The surface covered by this nanobody is a largely hydrophobic patch on a bacterial short chain dehydrogenase, formed by one face of a helix and the neighbouring strands and loops. All binding effects and structures described here are predicted by computation, and none has been measured.

The target sequence, which may be only part of the enzyme, is: MKLKDKVAVITGSSKGIGAGIAKEYAKEGAKVVVNYASSKESADRVVAEITRNGGTAIAVQADISKIADIKRLFEEVNKAYGKLDILVNNASVWRYEMLAD

The starting nanobody is: QVKLQESGGGLVQPGGSLRLSCASSVPLDNLIYMGWYRQAPGKQRELVAGILLADMTKYADSVKGRFTISRDDAKNTVFLQMNSLTTEDTAVYYCNAVAIEGGGFVDYWGQGTQVTVSS

A model of the two together, with the target as the first chain:
């Protein structure tokens, strides 16, 4: 498992490519945060698929265009997992991994 | 637009200490992340320490217990306290910040400050 014990946030990950990244990271052993702006049901389905397959995930609502929402997202990640190792910005066409070793 | 200004580099003996500063042209609460990276001659740039909005921190394994990242919001400044320095810490140290612009993440870099650990 390439990502064992890593904590990853994937923004915009309730659908599409972001959901695919979240599922693949969980398959590789990451503890995953599925981020959504408005579609809680879609995010919950992604989390359920991950956990059904033996992975670890939670869903967190945040509009990543708003700095206050990102602060709250990071606070929830800290509470749930105690760290953040990987941040994938998939809510736009731009992707960035800021905290990888 | 974010401008970053590093300071505090220099020449120090092994076992010594240095404190690097990175002053931001914007309040730190406007930034989702600030970090210190370093590049030694012939090596790739590597993470040293980072601090997220909400104050989660991360350190490279090689610096844990010796280096501390911190922030002073009143001064718009992030610090790297470097203790117990060895020659392996010799590098140019770069400040990085990430902001939200146009719905995406944009990073900014300082010009770097040289740290040289030599007896």
């Amino acid at each position: 498992m390439k990502l064992k014990d890593k904590v990853a946030v994937i923004t915009g990950s309730s659908k599409g490519i972001g959901a695919g990244i979240a599922k693949e990271y969980a398959k590789e052993g990451a503890k995953v945060v599925v981020n959504y702006a408005s579609s809680k049901e879609s995010a919950d389905r992604v989390v359920a698929e991950i956990t059904r397959n033996g992975g670890t995930a939670i869903a967190v609502q945040a509009d990543i265009s708003k700095i206050a929402d990102i602060k709250r997202l990071f606070e929830e990640v800290n509470k749930a997992y105690g760290k953040l190792d990987i941040l994938v910005n998939n809510a736009s066409v731009w992707r960035y991994e800021m905290l990888a070793d | 637009q974010v401008k970053l200004q590093e300071s505090g580099g220099g020449l120090v003996q092994p076992g010594g200490s240095l404190r690097l500063s990175c002053a931001s042209s914007v309040p730190l609460d406007n930034l989702i992340y600030m970090g210190w990276y370093r590049q030694a001659p012939g090596k790739q740039r590597e993470l040293v320490a980072g601090i997220l909005l909400a104050d989660m921190t991360k350190y490279a394994d090689s610096v844990k217990g010796r280096f501390t990242i911190s922030r002073d919001d009143a001064k718009n400044t992030v610090f790297l306290q470097m203790n117990s320095l060895t020659t392996e810490d010799t590098a140019v140290y770069y400040c990085n910040a990430v902001a939200i612009e146009g719905g995406g993440f944009v990073d900014y870099w300082g010009q770097g400050t040289q740290v040289t650990v030599s007896s």

Residues are numbered sequentially along each chain, not by an antibody scheme. Initially, the binder's Ile32 in CDR1 rests on target Ile70, while Leu52, Leu53, Ala54 and Met56 in CDR2 surround target Phe74. In CDR3, Phe105 lies against target Leu87, Asn89 and Trp94. Each candidate is made from, and compared with, the best design so far, called the working design.

The first candidate has arginine in place of Lys58, leucine in place of Ile100 and glutamine in place of Asp107. The predicted effect is strongly negative. Lys58 forms a salt bridge with target Asp85, near the like charge of target Lys6, while the other two residues contribute little contact. The altered nanobody cannot be placed reliably, so the cause is unclear.

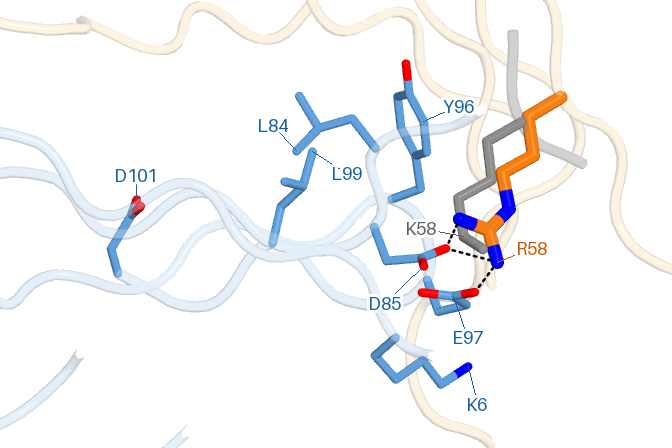
Arginine (new side chain, orange) in place of Lys58 (old side chain, gray), with target residues in blue, including Lys6, Asp85 and Leu99. Throughout, dashed lines are the polar contacts of just the one model drawn; the discussion ignores those that don't recur across predictions.

The second candidate puts leucine in place of both Ile100 and Gly103, and proline in place of Val106. Its predicted effect is positive, and it becomes the working design. Where Ile100 only grazes the target, Leu100 lies against its Ser65, Lys66, Ile67 and Ile70. Leu103 meets target Ser65 and Ser92 and forms a backbone hydrogen bond to Asn89. Pro106 makes no lasting contact, so the surface buried by the leucines is the likelier explanation.

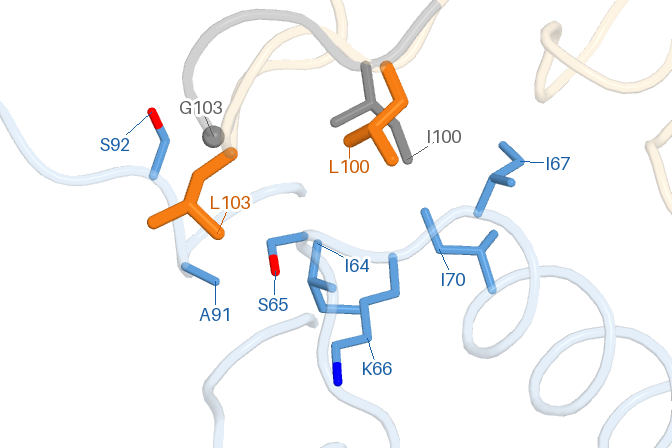
Leucines in place of Ile100 and Gly103, with target Ser65, Ile67, Ile70 and Ser92.

With valine in place of Met56, histidine in place of Leu103 and tyrosine in place of Phe105, the predicted effect is negative. Met56 reaches target Phe74, Asn78, Lys83 and Leu84, whereas the shorter valine reaches only Asn78. His103 scarcely meets the target. Tyr105 gains a hydrogen bond to the backbone of target Ile64, apparently too little to repay the lost packing.

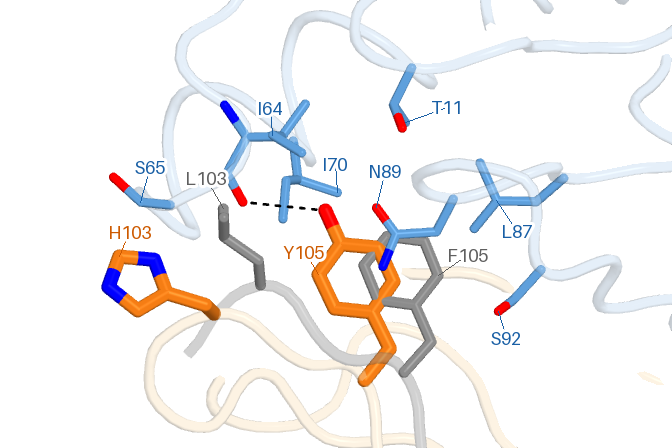
Tyrosine in place of Phe105 and histidine in place of Leu103, with target Ile64, Leu87 and Asn89.

The fourth candidate carries isoleucine in place of Leu53, tyrosine in place of Gly104 and serine in place of Phe105. A large negative effect is predicted. Ile53 loses target Ile70, and Tyr104 picks up target Val93. Ser105 hydrogen-bonds to target Asn89 and Tyr96 but gives up the ring's contacts with Thr11, Ile64, Ile70 and Leu87, probably leaving that hydrophobic site unfilled.

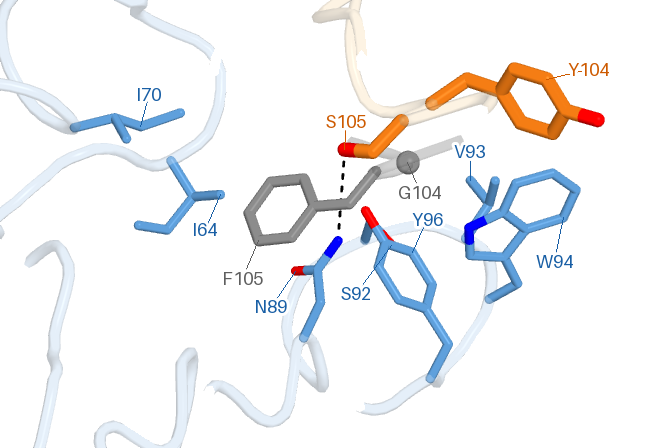
Serine in place of Phe105 and tyrosine in place of Gly104, with target Asn89, Val93 and Tyr96.

Methionine in place of Leu52, together with arginine in place of Gly104, has a positive predicted effect, and both changes are carried forward. Met52 keeps the same target partners, Phe74 and Leu84, and Arg104 remains peripheral. The binder's Leu103 now also reaches target Ile64. Flexible methionine may fit more comfortably, but the contacts do not clearly explain the gain.

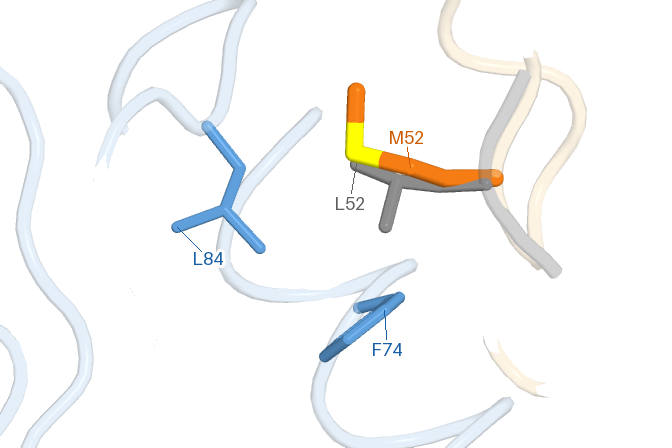
Methionine in place of Leu52, with target Phe74 and Leu84.

The sixth candidate has glutamine in place of Met52, glutamate in place of Leu100 and tyrosine in place of Leu103. The predicted effect is markedly negative, and the nanobody shifts on the target. Gln52 hydrogen-bonds to the backbone of target Leu84, but Glu100 loses target Lys66 and Ile67, and Tyr103 loses target Ser92 and Arg95. A charge beside the helix's isoleucines is plausibly costly.

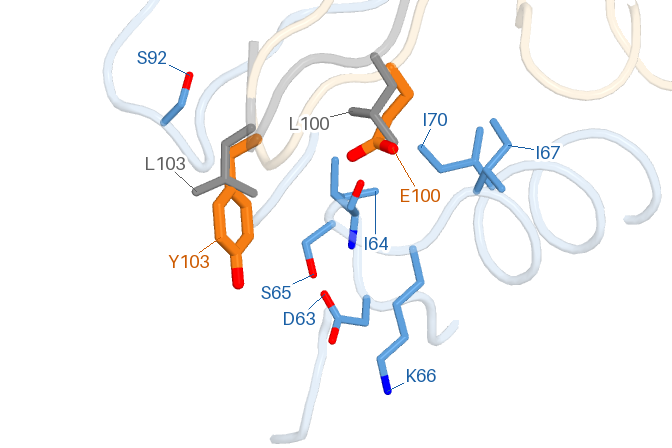
Tyrosine in place of Leu103 and glutamate in place of Leu100, with target Ser65, Ile67 and Ile70.

Next come proline in place of Ile32, aspartate in place of Gly102 and lysine in place of Arg104, with a strongly negative predicted effect. Pro32 touches target Ile67 instead of Ile70 and Phe74, and the binder's Leu53 loses those same two partners. Positions 102 and 104 make little contact before or after, which suggests that the damage lies in poorer coverage of the helix.

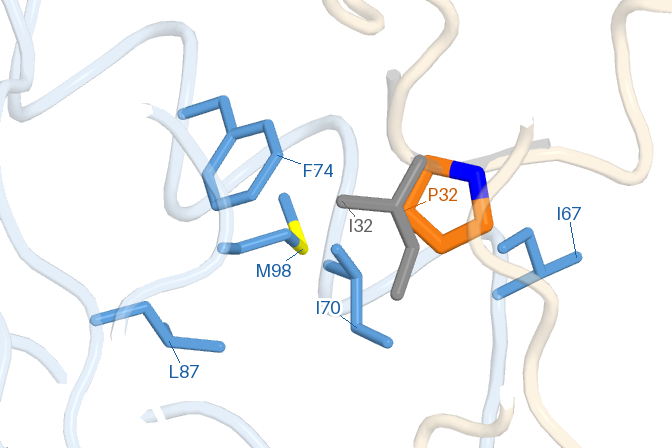
Proline in place of Ile32, with target Ile67, Ile70 and Phe74.

For alanine in place of Leu53, leucine in place of Met56 and lysine in place of Arg104, the predicted effect is large and negative. Leu53 spans target Ile67, Ile70, Lys71 and Phe74, none of which alanine's methyl group holds. Leu56 also loses target Phe74, while Lys104 stays marginal. The helix face seems to need side chains with sufficient reach.

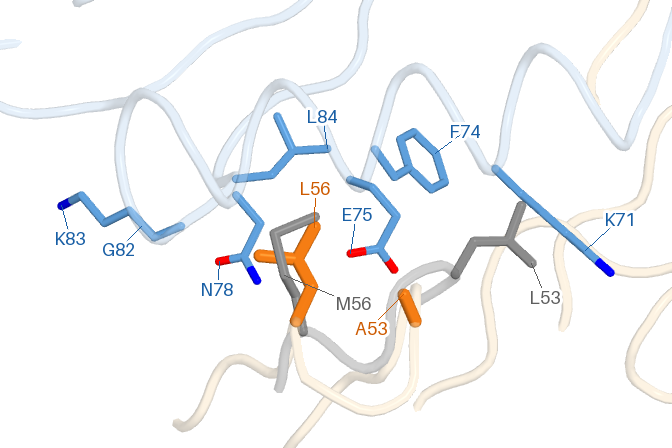
Leucine in place of Met56 and alanine in place of Leu53, with target Lys71, Phe74 and Leu84.

The ninth candidate combines glutamate in place of Tyr33, arginine in place of Lys58 and glutamine in place of Asp107. The predicted effect is positive, and all three enter the working design. Arg58 trades the salt bridge with target Asp85 for a hydrogen bond to the backbone of target Leu99, and the binder's Leu103 gains a backbone hydrogen bond to target Ser92. Positions 33 and 107 make no stable contact. Every change from the first candidate is now present, so their effect evidently depends on the surrounding sequence.

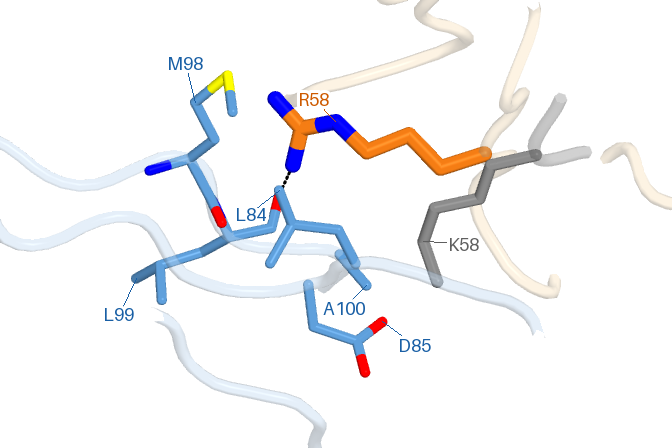
Arginine in place of Lys58, with target Asp85 and Leu99.

Tryptophan in place of Asn30 and asparagine in place of Ala54 give a negative predicted effect. Position 30 only brushes target Ile67 with either side chain. Asn54 hydrogen-bonds to the backbone of target Phe74 but leaves Glu75, while its binder neighbours Leu53 and Met56 both lose hydrophobic contacts. The larger, polar residue may disturb the seating of CDR2.

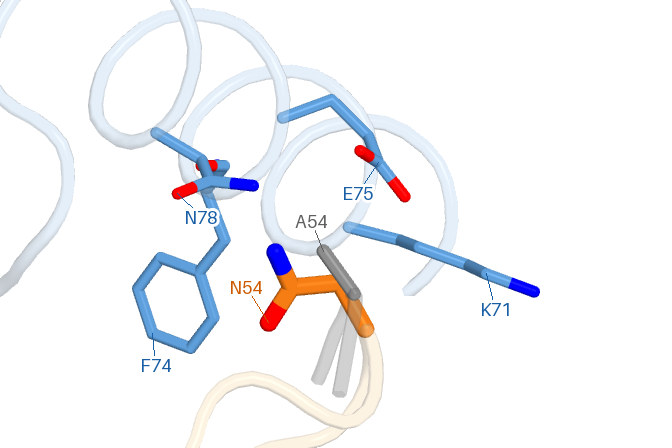
Asparagine in place of Ala54, with target Phe74 and Glu75.

The eleventh candidate has asparagine in place of Arg58, glycine in place of Val98 and isoleucine in place of Pro106. Here the predicted effect is strongly negative. Of the replaced residues, only Arg58 holds the target, through the backbone of its Leu99. No dependable arrangement of the complex emerges, so the cause is uncertain, although adding glycine and removing proline could loosen CDR3.

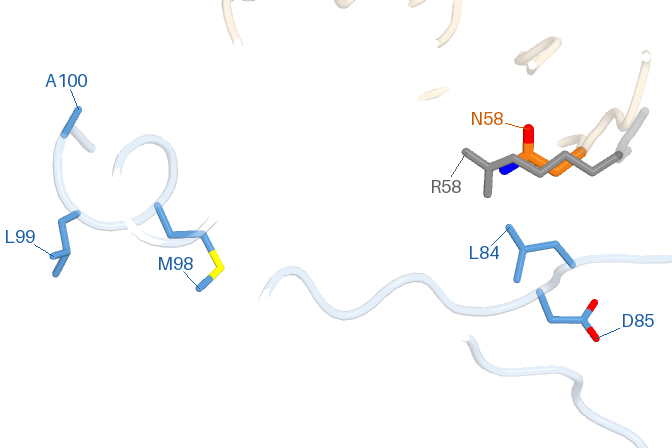
Asparagine in place of Arg58, with target Asp85 and Leu99.

When asparagine in place of Arg58 is joined by leucine in place of Val98 and proline in place of Arg104, the predicted effect is again strongly negative. Asn58 exchanges the bond to target Leu99 for bonds to Leu84 and Asp85, Leu98 meets target Trp94, and Pro104 hardly engages. However, the nanobody moves, and its Ile32 and Leu53 both lose target Ile70. The new bonds seem a poor substitute for helix packing.

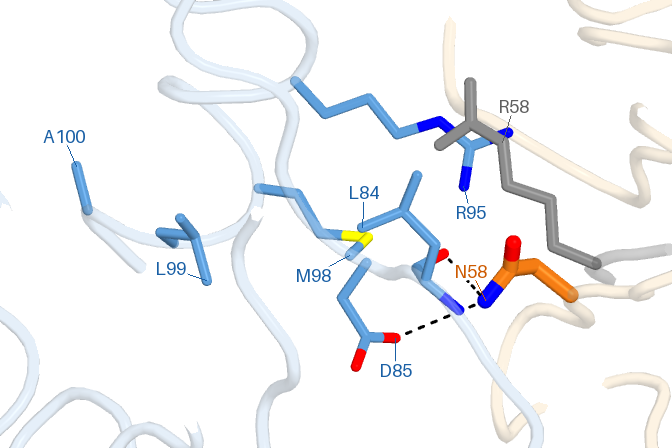
Asparagine in place of Arg58, with target Leu84, Asp85 and Arg95.

The thirteenth candidate puts tyrosine in place of Met52 and phenylalanine in place of both Ala54 and Pro106. The predicted effect is sharply negative. Tyr52 adds target Leu87 and Phe54 adds target Asn78, while Phe106 finds no steady partner. Yet the binder's Leu53 loses target Ile67 and Ile70, suggesting that the bulky rings push CDR2 out of its fit.

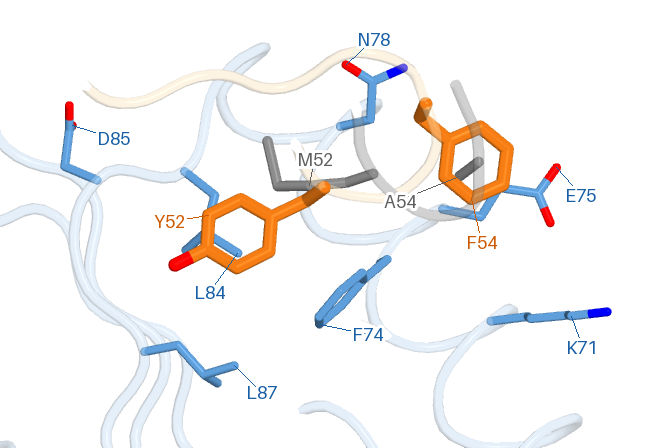
Phenylalanine in place of Ala54 and tyrosine in place of Met52, with target Phe74, Asn78 and Leu87.

Phenylalanine in place of Glu33, glycine in place of Ala54 and proline in place of Arg104 produce a large negative predicted effect. Phe33 stays out of contact, and Pro104 meets target Trp94. Gly54 makes a backbone hydrogen bond to target Asn78 but gives up Phe74 and Glu75. The binder's Ile32, Met52 and Leu53 each lose a helix contact, which probably outweighs a restored salt bridge to target Asp85.

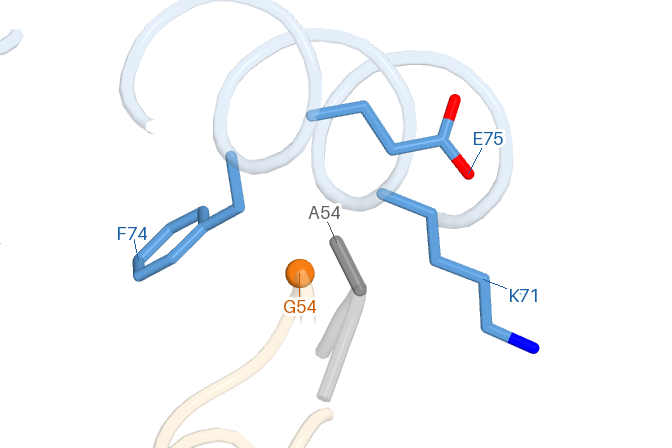
Glycine in place of Ala54, with target Lys71, Phe74 and Glu75.

With leucine in place of Arg58 and isoleucine in place of Leu100, the predicted effect is strongly negative. One change removes the group that bonds to target Leu99, and the other moves the branch point of a side chain lying along target Ser65, Lys66, Ile67 and Ile70. Either could matter, but the modelled complex is too uncertain to tell.

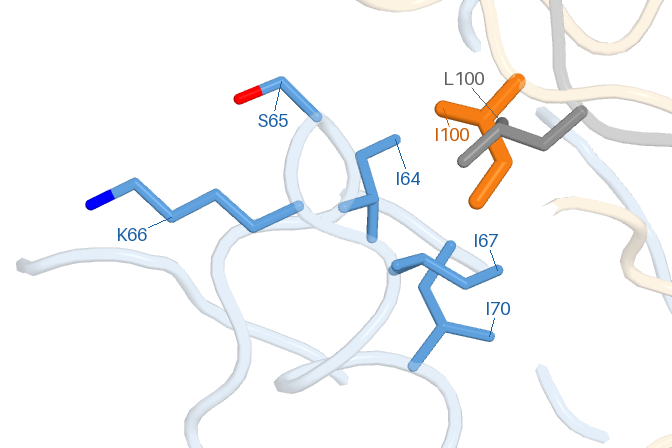
Isoleucine in place of Leu100, with target Ser65, Lys66, Ile67 and Ile70.

The sixteenth candidate carries alanine in place of Arg58, lysine in place of Leu100 and tyrosine in place of Phe105. Its predicted effect is heavily negative, and no trustworthy placement is found. Alanine cannot supply arginine's hydrogen bond, and the other changes bring polar groups to positions that rest on target Ile70, though these explanations remain conjecture.

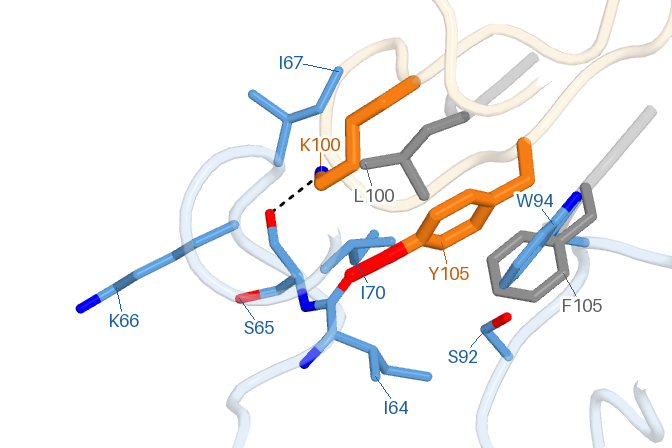
Tyrosine in place of Phe105 and lysine in place of Leu100, with target Ile64, Lys66 and Ile70.

Tyrosine in place of Leu100, paired with tryptophan in place of Phe105, has a strongly negative predicted effect. Tyr100 hydrogen-bonds to the target backbone at Ile64 and Ser65 but no longer packs against Ser65 or Lys66. Trp105 keeps target Ile70, Leu87 and Asn89 while losing Thr11 and Ile64. The larger rings appear to fit this site less closely.

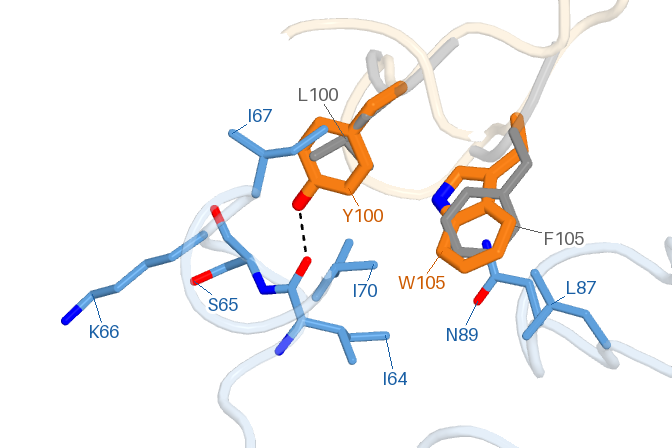
Tryptophan in place of Phe105 and tyrosine in place of Leu100, with target Ile64, Ser65, Ile70 and Leu87.

The best design overall is the ninth candidate, which is predicted to be far better than the start and has a confidently modelled interface. It carries Glu33, Met52, Arg58, Leu100, Leu103, Arg104, Pro106 and Gln107.

Its sequence is: QVKLQESGGGLVQPGGSLRLSCASSVPLDNLIEMGWYRQAPGKQRELVAGIMLADMTRYADSVKGRFTISRDDAKNTVFLQMNSLTTEDTAVYYCNAVALEGLRFPQYWGQGTQVTVSS

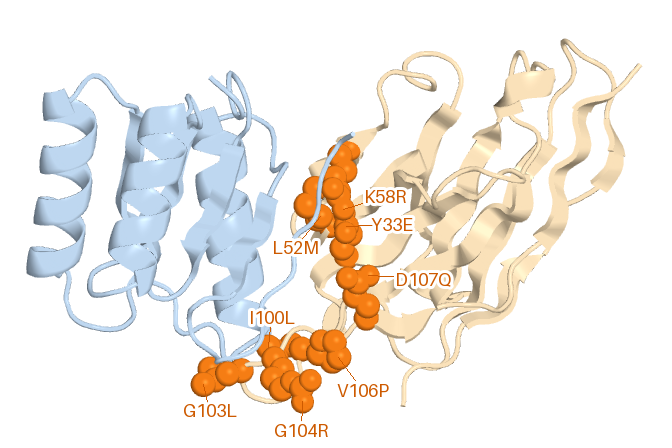
The whole final complex, with the target in pale blue, the binder in pale orange and the side chains that differ from the start as orange spheres.

Against this target, the predictions favor two closely fitted hydrophobic groups on the binder. In one, Ile32, Met52, Leu53 and Met56 cover the region around target Ile70 and Phe74 with medium-sized nonpolar side chains, beside a small alanine at 54. In the other, Leu100 and Leu103 cover the target loop around Ser65, and Phe105 sits among target Thr11, Ile64, Ile70 and Leu87. Hydrogen bonds from the Leu103 backbone to target Asn89 and Ser92, and from Arg58 to target Leu99, complete the interface, although arginine is favored only in a suitable background.

Because changes always come in groups, the preference at any single position is an inference. Taken together, the predictions disfavor shortening the residues at 53, 56 or 105, placing a charge at 100, replacing Ala54, and crowding either group with larger rings. They also disfavor new hydrogen bonds or salt bridges that come at the expense of packing against the helix and its neighbouring hydrophobic surface.